# An antibody Fv against the strands of a hotdog-family dehydratase

A phenylalanine lay exposed on the β-strands of this site, its aromatic ring set among small polar side chains and scattered charges. It belonged to a putative hotdog-family 3-hydroxylacyl-ACP dehydratase from Thiohalophilus, and the binder was an antibody Fv. All structures and effects on binding described here were computed rather than measured, and may be mistaken.

Target sequence: MSLIEQNEIRQRIPHAGDMCLIETVREWSQDAITCISSTHVDAKNPLRHKNQLPMSALIEYGAQAMAIHGSLVNEQQGEPQGGYLAGLKGVRLAEGDLSGIHDKLVIFANKIYSDGKNMIYDFSVSAGETELASGRATVFGGIVTGDQP

Starting Fv: VH: DVQLQESGPSLVKPSQTLSLTCSVTGDSVSRNPFSWIRKFPGNRLEYMGFVYPLGFTKYNPSLKSRISITRDTSKNQYYLDLNSVTTEDTATYYCANYLGTYWGQGTLVTVSA VL: DIVLTQSPATLSVTPGNSVSLSCRASQSVEFLLHWYQQKSHESPRLLIKYANKLESGIPSRFSGSGSGTDFTLSINSVETEDFGMYFCQQIYEEISTFGGGTKLEIK

A model of the two together, with the target as the first chain:
């Protein structure tokens, strides 16, 4: 089982301090990751604007889960990587904001494509039985070889 | 090696619920998403839906009011329930992983009075 | 809904000859298209991923090409074991769709 706590997560992504939004990796595989977080209830969440945390903040939760997944997969292959979110499509966000959402966030990302440099993921963020966000993301990373500018 | 195996009744009466089980070995329903797909007489394939780890689902809109996909992680199984079936639901039902790399052998379900 | 149209519906070929099967999408699916073979009484078998990547264990006489809306599965020097149904699947959407299939049969 692949339970990973926030201290290790902070080593795998560049986000520091309160910007590390993911608390736990519950499960992961070569093609998928499931993460858990309650940082959306934290008053110090850096994505708050005027005391509100918009649903669009969940895209960053998805992006961090994908970055963690890339780090885990590349470590098994012997190379650490960084990566960045290069594109989004099909993004759906629930109405409202996160103010009344007290359940833990469950962040799921499934890698549907990888060529060693580029990945495409389907992601979903839920609280309780409600999906709050979903979409498809393109992630660029320099995990293999070669020839990077 | 990943293996998937469908089980359940081969005959269901109209208006009843079709219930199938997929048993998974070599992979985990708690780590990866899994799907149900069916093939009608005449070789038309239809993607029915999938279940994420932790149980959240997405369904083909054409089935949304009738379909339920659930799982039991302790048994490493996931399930299909299709309500209010008609003869048009006669098909071979497959379980598969989300990426489509592993499929069960399929089970024919006939809906007939 | 993204509709995949496969042609021809049936293709008769003498073993040893080469064939191409077409899959056309109603809108761009980029390179997110898979090809499957299904023989009688078997489950679908993944042949080609992402338009042109051969799945492990699949003979090299199979190849895929195309992007966007037009895709081709090619079989060089068809063998008797290749007869059966061939399906394309788009994975551009989470709830994917399949083509209607091409039956490859002996001439």
């Amino acid at each position: 089982m692949s339970l990973i706590e926030q201290n290790e997560i902070r080593q795998r992504i560049p986000h520091a301090g309160d910007m590390c939004l993911i608390e736990t990796v519950r499960e992961w595989s070569q093609d998928a990751i499931t993460c858990i977080s309650s940082t959306h209830v934290d008053a110090k969440n850096p994505l708050r604007h005027k005391n509100q945390l918009p649903m669009s903040a969940l895209i960053e939760y998805g992006a961090q889960a994908m970055a963690i997944h890339g780090s885990l997969v590349n470590e098994q292959q012997g190379e650490p990587q960084g990566g960045y979110l290069a594109g989004l499509k099909g993004v759906r966000l629930a109405e409202g904001d996160l103010s009344g959402i007290h359940d833990k966030l469950v962040i799921f990302a499934n890698k549907i494509y990888s060529d060693g440099k580029n990945m495409i993921y389907d992601f979903s963020v839920s609280a309780g039985e409600t999906e709050l966000a979903s979409g498809r993301a393109t992630v660029f990373g320099g995990i293999v070889t070669g020839d990077q500018p | 090696d990943v293996q998937l195996q469908e089980s359940g009744p081969s005959l269901v009466k109209p208006s009843q619920t079709l219930s199938l089980t997929c048993s998974v070995t070599g992979d985990s329903v708690s780590r990866n998403p899994f799907s149900w797909i069916r093939k009608f007489p005449g070789n038309r394939l239809e993607y029915m839906g999938f279940v994420y780890p932790l149980g959240f689902t997405k369904y083909n809109p054409s089935l949304k009011s009738r379909i339920s996909i659930t799982r039991d992680t302790s048994k490493n199984q996931y399930y299909l329930d299709l309500n209010s079936v008609t003869t048009e639901d006669t098909a071979t039902y497959y379980c598969a992983n989300y990426l489509g790399t592993y499929w069960g052998q399929g089970t024919l379900v006939t809906v007939s009075a | 809904d993204i509709v995949l149209t496969q042609s021809p519906a049936t293709l008769s070929v003498t073993p040893g000859n080469s064939v191409s099967l077409s899959c056309r999408a109603s809108q761009s699916v980029e390179f997110l298209l898979h090809w499957y073979q299904q023989k009688s009484h078997e489950s679908p078998r993944l042949l080609i991923k992402y338009a042109n990547k051969l799945e492990s264990g699949i003979p090299s006489r199979f190849s895929g090409s195309g992007s966007g809306t037009d895709f081709t599965l090619s079989i060089n020097s068809v063998e008797t074991e290749d007869f059966g149904m061939y399906f394309c699947q788009q994975i551009y959407e989470e709830i994917s769709t399949f083509g209607g299939g091409t039956k490859l049969e002996i001439k």

HC and LC mark the antibody's heavy and light chains, each numbered sequentially; residues without either label belong to the target. Initially, HC P33, HC Y52 and HC P53 surrounded the phenylalanine, F108, while the LC reached K89, I112, Y113 and R136. Each design was built on and compared with the baseline, the best design up to that point.

## 1. HC R31Y

HC R31Y was predicted to weaken binding severely. The CDR-H1 arginine had rested against E27, whereas the tyrosine could not be placed with confidence. A broad, rigid ring may have fitted poorly here, but the uncertain structure left the cause open. The starting Fv remained the baseline.

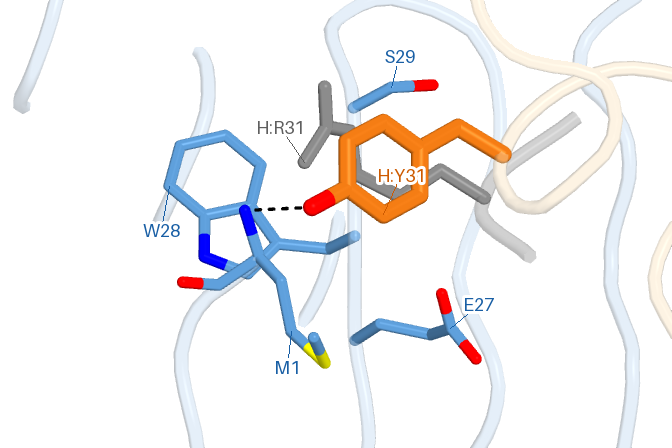
HC R31Y near target E27, W28 and S29, with the old side chain in gray, the new one in orange and target residues in blue. These views use one predicted model apiece and draw its polar contacts as dashes; some don't hold up in repeat predictions, and the text doesn't count them.

## 2. HC R31I + LC E94Q

The pair HC R31I + LC E94Q outperformed the baseline in silico. Isoleucine lay against E27 as arginine had, so that contact needed no positive charge. In CDR-L3, LC E94 had held its carboxylate close to that of D122; glutamine kept the contact and replaced the like-charge pairing with a hydrogen bond. Relief of repulsion was a plausible explanation, although neither swap was tested alone. Both entered the baseline.

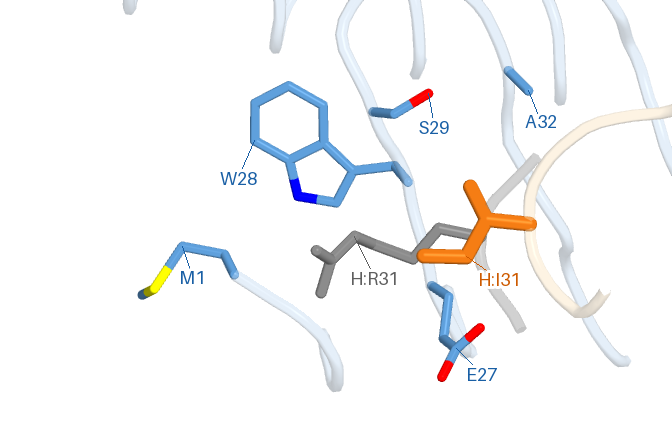
HC R31I with target E27, W28, S29 and A32.

## 3. LC F31Y

LC F31Y was predicted to be neutral. The CDR-L1 phenylalanine had leaned on Y113 and I120, while tyrosine made no lasting contact with the target. That this loss carried no apparent cost suggested a modest role for the ring's packing. Phenylalanine stayed.

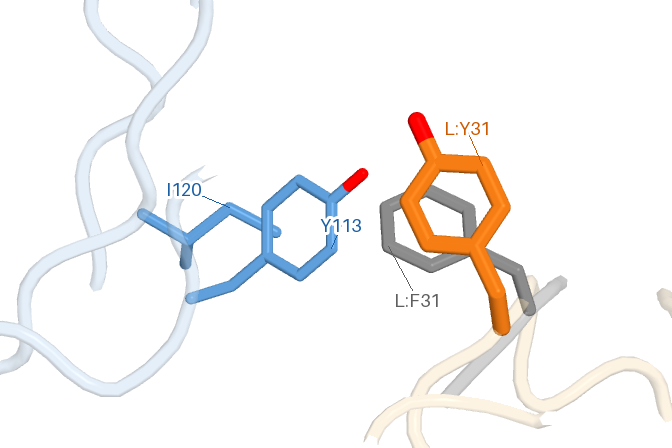
LC F31Y beside target Y113 and I120.

## 4. HC L54D

With HC L54D, predicted binding was essentially unchanged. The CDR-H2 leucine had made a nonpolar contact with V106, and aspartate instead formed a hydrogen bond to S126. The new bond may just have offset the lost packing and the cost of drawing a carboxylate out of water. The swap was not kept.

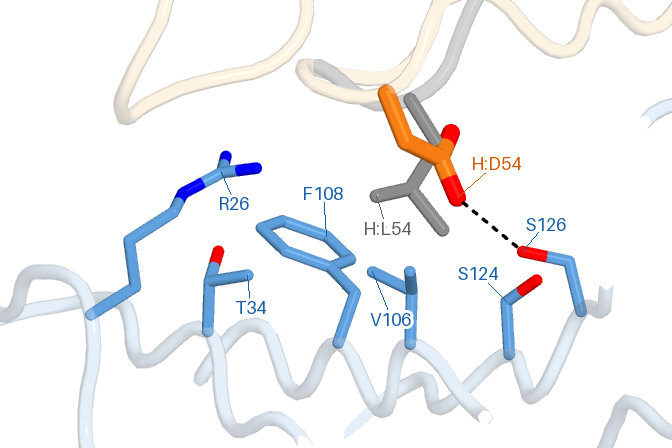
HC L54D among target T34, V106, F108 and S126.

## 5. HC Y98S + LC I91L

HC Y98S + LC I91L performed about as well as the baseline in silico. In CDR-H3, serine lost the tyrosine's hydrogen bond to D122 and found no stable replacement. The backbone of LC I91 had hydrogen-bonded to R136, but leucine only grazed R136 and I112. LC E30 also lost its salt bridge to K89, while LC L32 gained contact with Y113. Either the lost bonds contributed little or the changes compensated for one another. The baseline stood.

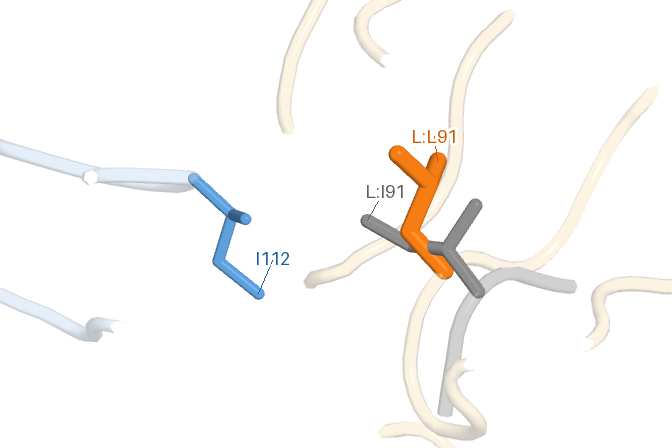
LC I91L next to target I112.

## 6. HC F56D

HC F56D was expected to give a much weaker binder. The CDR-H2 phenylalanine had spread across S126, E129, T130 and E131. Aspartate formed a hydrogen bond to S126 but gave up that packing and brought a negative charge close to E131, and HC Y52 lost contact with S124. Repulsion and lost surface contact probably outweighed the new bond, and the swap was discarded.

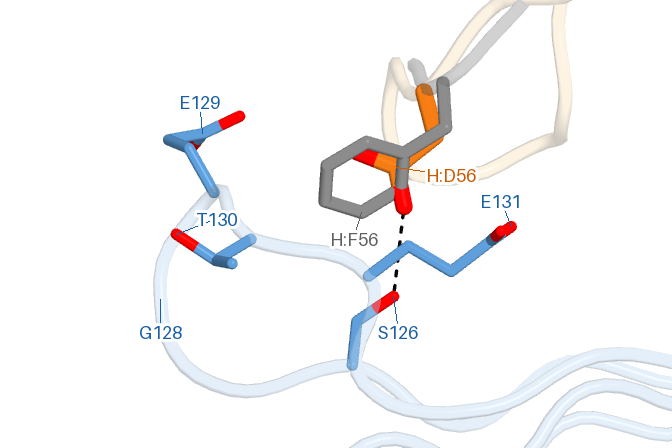
HC F56D facing target S126, E129, T130 and E131.

## 7. HC N32H

HC N32H was predicted to strengthen binding greatly. Asparagine and histidine both hydrogen-bonded to S29, and the only new feature elsewhere was a like-charge approach of HC K58 to R92, so the contacts did not explain the gain. The imidazole ring may have filled the space or supported CDR-H1 better. This design became the baseline.

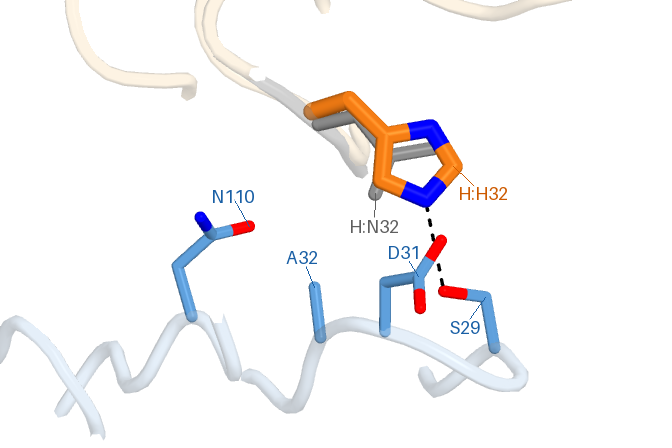
HC N32H with target S29, D31, A32 and N110.

## 8. HC F56L

The effect of HC F56L was predicted to be neutral. Leucine retained the ring's contact with E131 but no longer reached S126, E129 or T130. HC L54 gained contact with T34, and HC K58 lost a hydrogen bond to S134. Since a smaller hydrocarbon was tolerated, aspartate's earlier penalty probably came more from charge and polarity than from loss of the ring. Phenylalanine was retained.

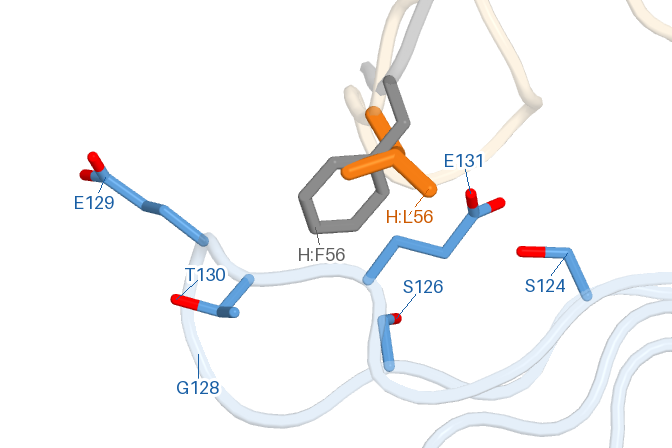
HC F56L alongside target S126, E129, T130 and E131.

## 9. HC S30R + HC P33H

HC S30R + HC P33H underperformed badly in silico. Where serine had only brushed E27, arginine lay against it and formed a salt bridge, but also came near the positive R26. Proline had touched F108 and N110, whereas histidine kept only N110. Contact with I120 passed from LC F31 to LC L32. Lost packing on F108 and repulsion from R26 were both possible causes, and neither swap was carried forward.

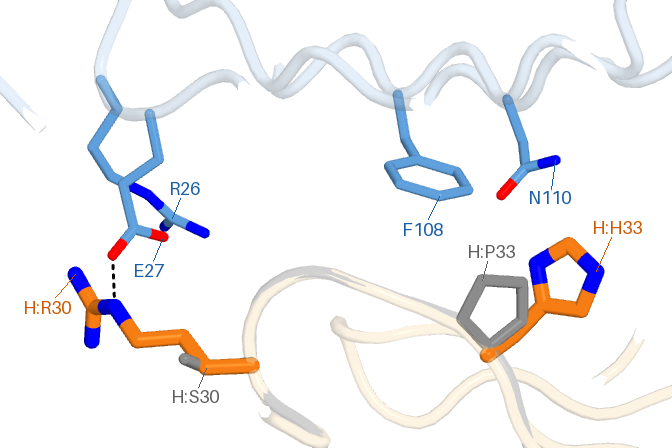
HC S30R + HC P33H with target R26, E27, F108 and N110.

## 10. HC P33W

HC P33W was predicted to be strongly deleterious. Tryptophan kept proline's contacts with F108 and N110 and extended to A109 and D122. Its neighbours rearranged: HC F56 left E131 for F108, HC Y52 hydrogen-bonded to E131, and HC Y98 pressed against D122. The added contacts may therefore have reflected crowding. Together with the histidine design, this suggested that proline's compact shape or backbone restraint mattered, and the baseline kept it.

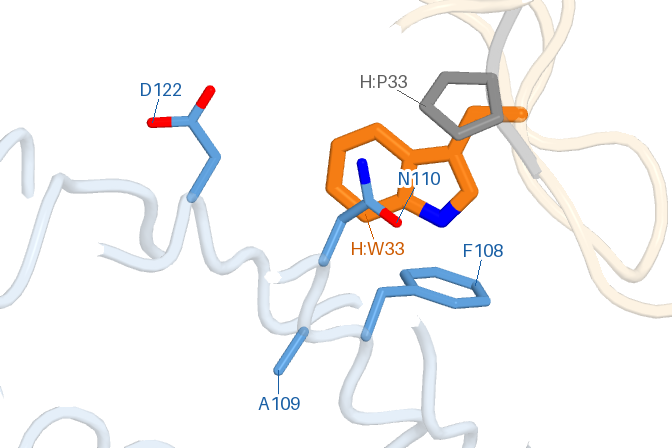
HC P33W against target F108, A109, N110 and D122.

## 11. HC Y52N

HC Y52N was expected to make a stronger binder. Tyrosine had rested on F108 and S124; the smaller asparagine still touched F108 and formed a hydrogen bond to S124. HC L54 gained contact with S124, and LC L32 with I120. HC K58 lost its salt bridge to E131 and hydrogen bond to S134, but also escaped the like charge of R92. A small amide plausibly suited the serine and let CDR-H2 settle more closely. The swap joined the baseline.

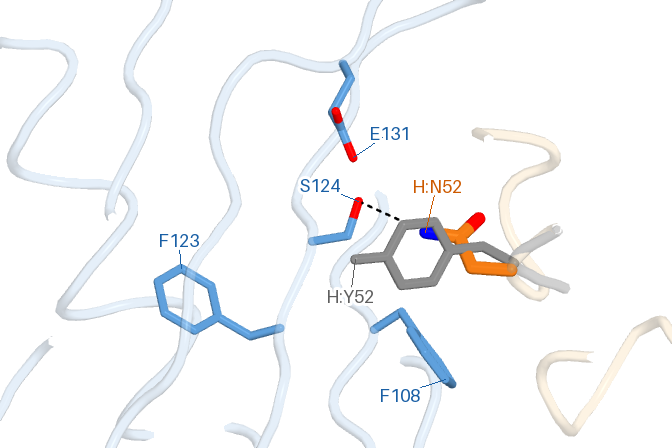
HC Y52N near target F108, S124 and E131.

## 12. HC K58R + HC L99N

Predicted binding hardly moved with HC K58R + HC L99N. The lysine had no persistent target contact, whereas arginine formed a salt bridge to E131 and a hydrogen bond to S134. Asparagine traded leucine's packing on D31 and I112 for hydrogen bonds to N110 and the K111 backbone. LC Y92 gained a hydrogen bond to K89, while HC N52 lost its bond to S124. The new polar contacts may merely have repaid these losses and the displaced water. Neither swap was adopted.

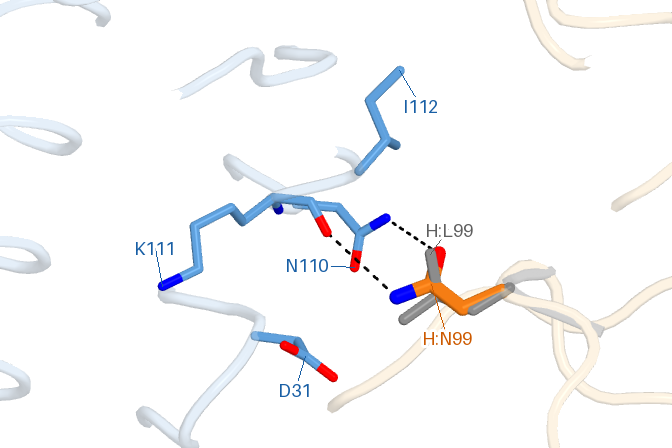
HC L99N with target D31, N110, K111 and I112.

## 13. HC S30N + HC H32R

HC S30N + HC H32R was predicted to weaken binding. Serine had only skimmed R26 and E27, while asparagine hydrogen-bonded to R26 through its side chain and backbone. Arginine preserved histidine's bond to S29 and added packing and a salt bridge with D31. LC Y92 exchanged its backbone bond to K89 for a side-chain one. These contacts did not account for the decline, though a long, flexible arginine may have lacked histidine's fit. The baseline was unchanged.

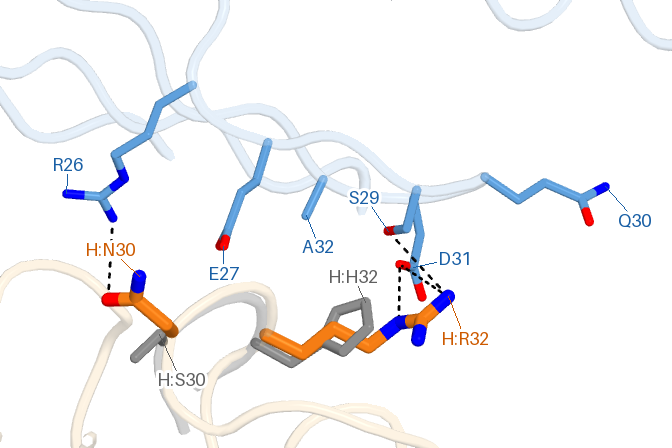
HC S30N + HC H32R beside target R26, E27, S29 and D31.

## 14. HC S30D + HC L54F

HC S30D + HC L54F underperformed the baseline in silico. Aspartate replaced serine's glancing contacts with a salt bridge and a backbone hydrogen bond to R26. Phenylalanine kept leucine's contact with V106 and reached T34, but lost F108 and S124. That lost packing may have outweighed the salt bridge, although the swaps were not separated. Both were dropped.

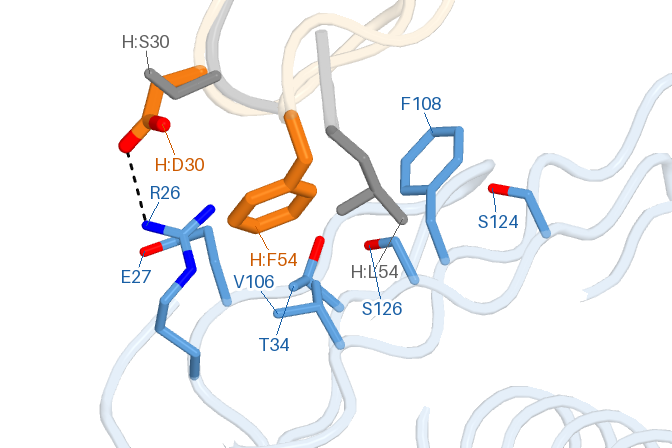
HC S30D + HC L54F among target R26, E27, T34, V106, F108 and S124.

## What the target wanted

The best design overall was design 11, carrying HC R31I + HC N32H + HC Y52N + LC E94Q. It had a confidently modelled interface and was expected to be a much stronger binder than the starting Fv.

Final Fv: VH: DVQLQESGPSLVKPSQTLSLTCSVTGDSVSIHPFSWIRKFPGNRLEYMGFVNPLGFTKYNPSLKSRISITRDTSKNQYYLDLNSVTTEDTATYYCANYLGTYWGQGTLVTVSA VL: DIVLTQSPATLSVTPGNSVSLSCRASQSVEFLLHWYQQKSHESPRLLIKYANKLESGIPSRFSGSGSGTDFTLSINSVETEDFGMYFCQQIYEQISTFGGGTKLEIK

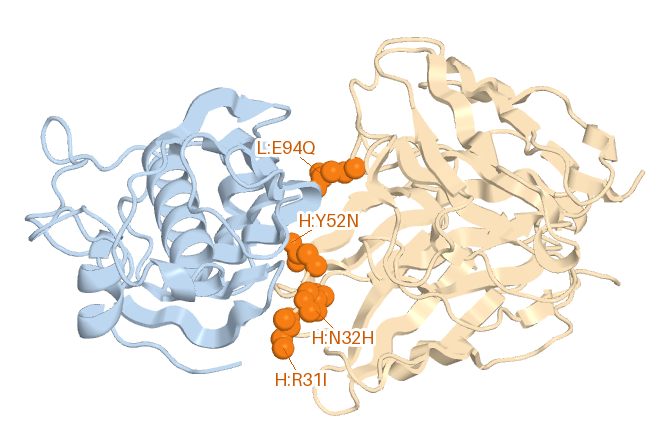
The final complex, with the target in pale blue, the binder in pale orange and side chains that differ from the start as orange spheres.

The predictions favored compact side chains around F108: proline at HC 33, a small amide at HC 52 that also reached S124, and the retained HC P53 and HC L54. Histidine at HC 32, facing S29, gave the largest predicted gain from a single swap. The acidic patches were best met without negative charge, by phenylalanine or leucine at HC 56 against E131 and by glutamine at LC 94 against D122, though the glutamine's benefit was seen only together with isoleucine at HC 31. HC Y98, HC L99 and LC Y50 covered I112, and the CDR-L3 backbone held K89 and R136.

The predictions disfavored tyrosine at HC 31, large rings at HC 33 and aspartate at HC 56. Every design that changed HC S30 also fared worse, though always with a second swap present. Extra salt bridges and hydrogen bonds at the rim repeatedly brought no predicted gain, so this surface appeared to favor close fit and freedom from charge repulsion over added polar contacts.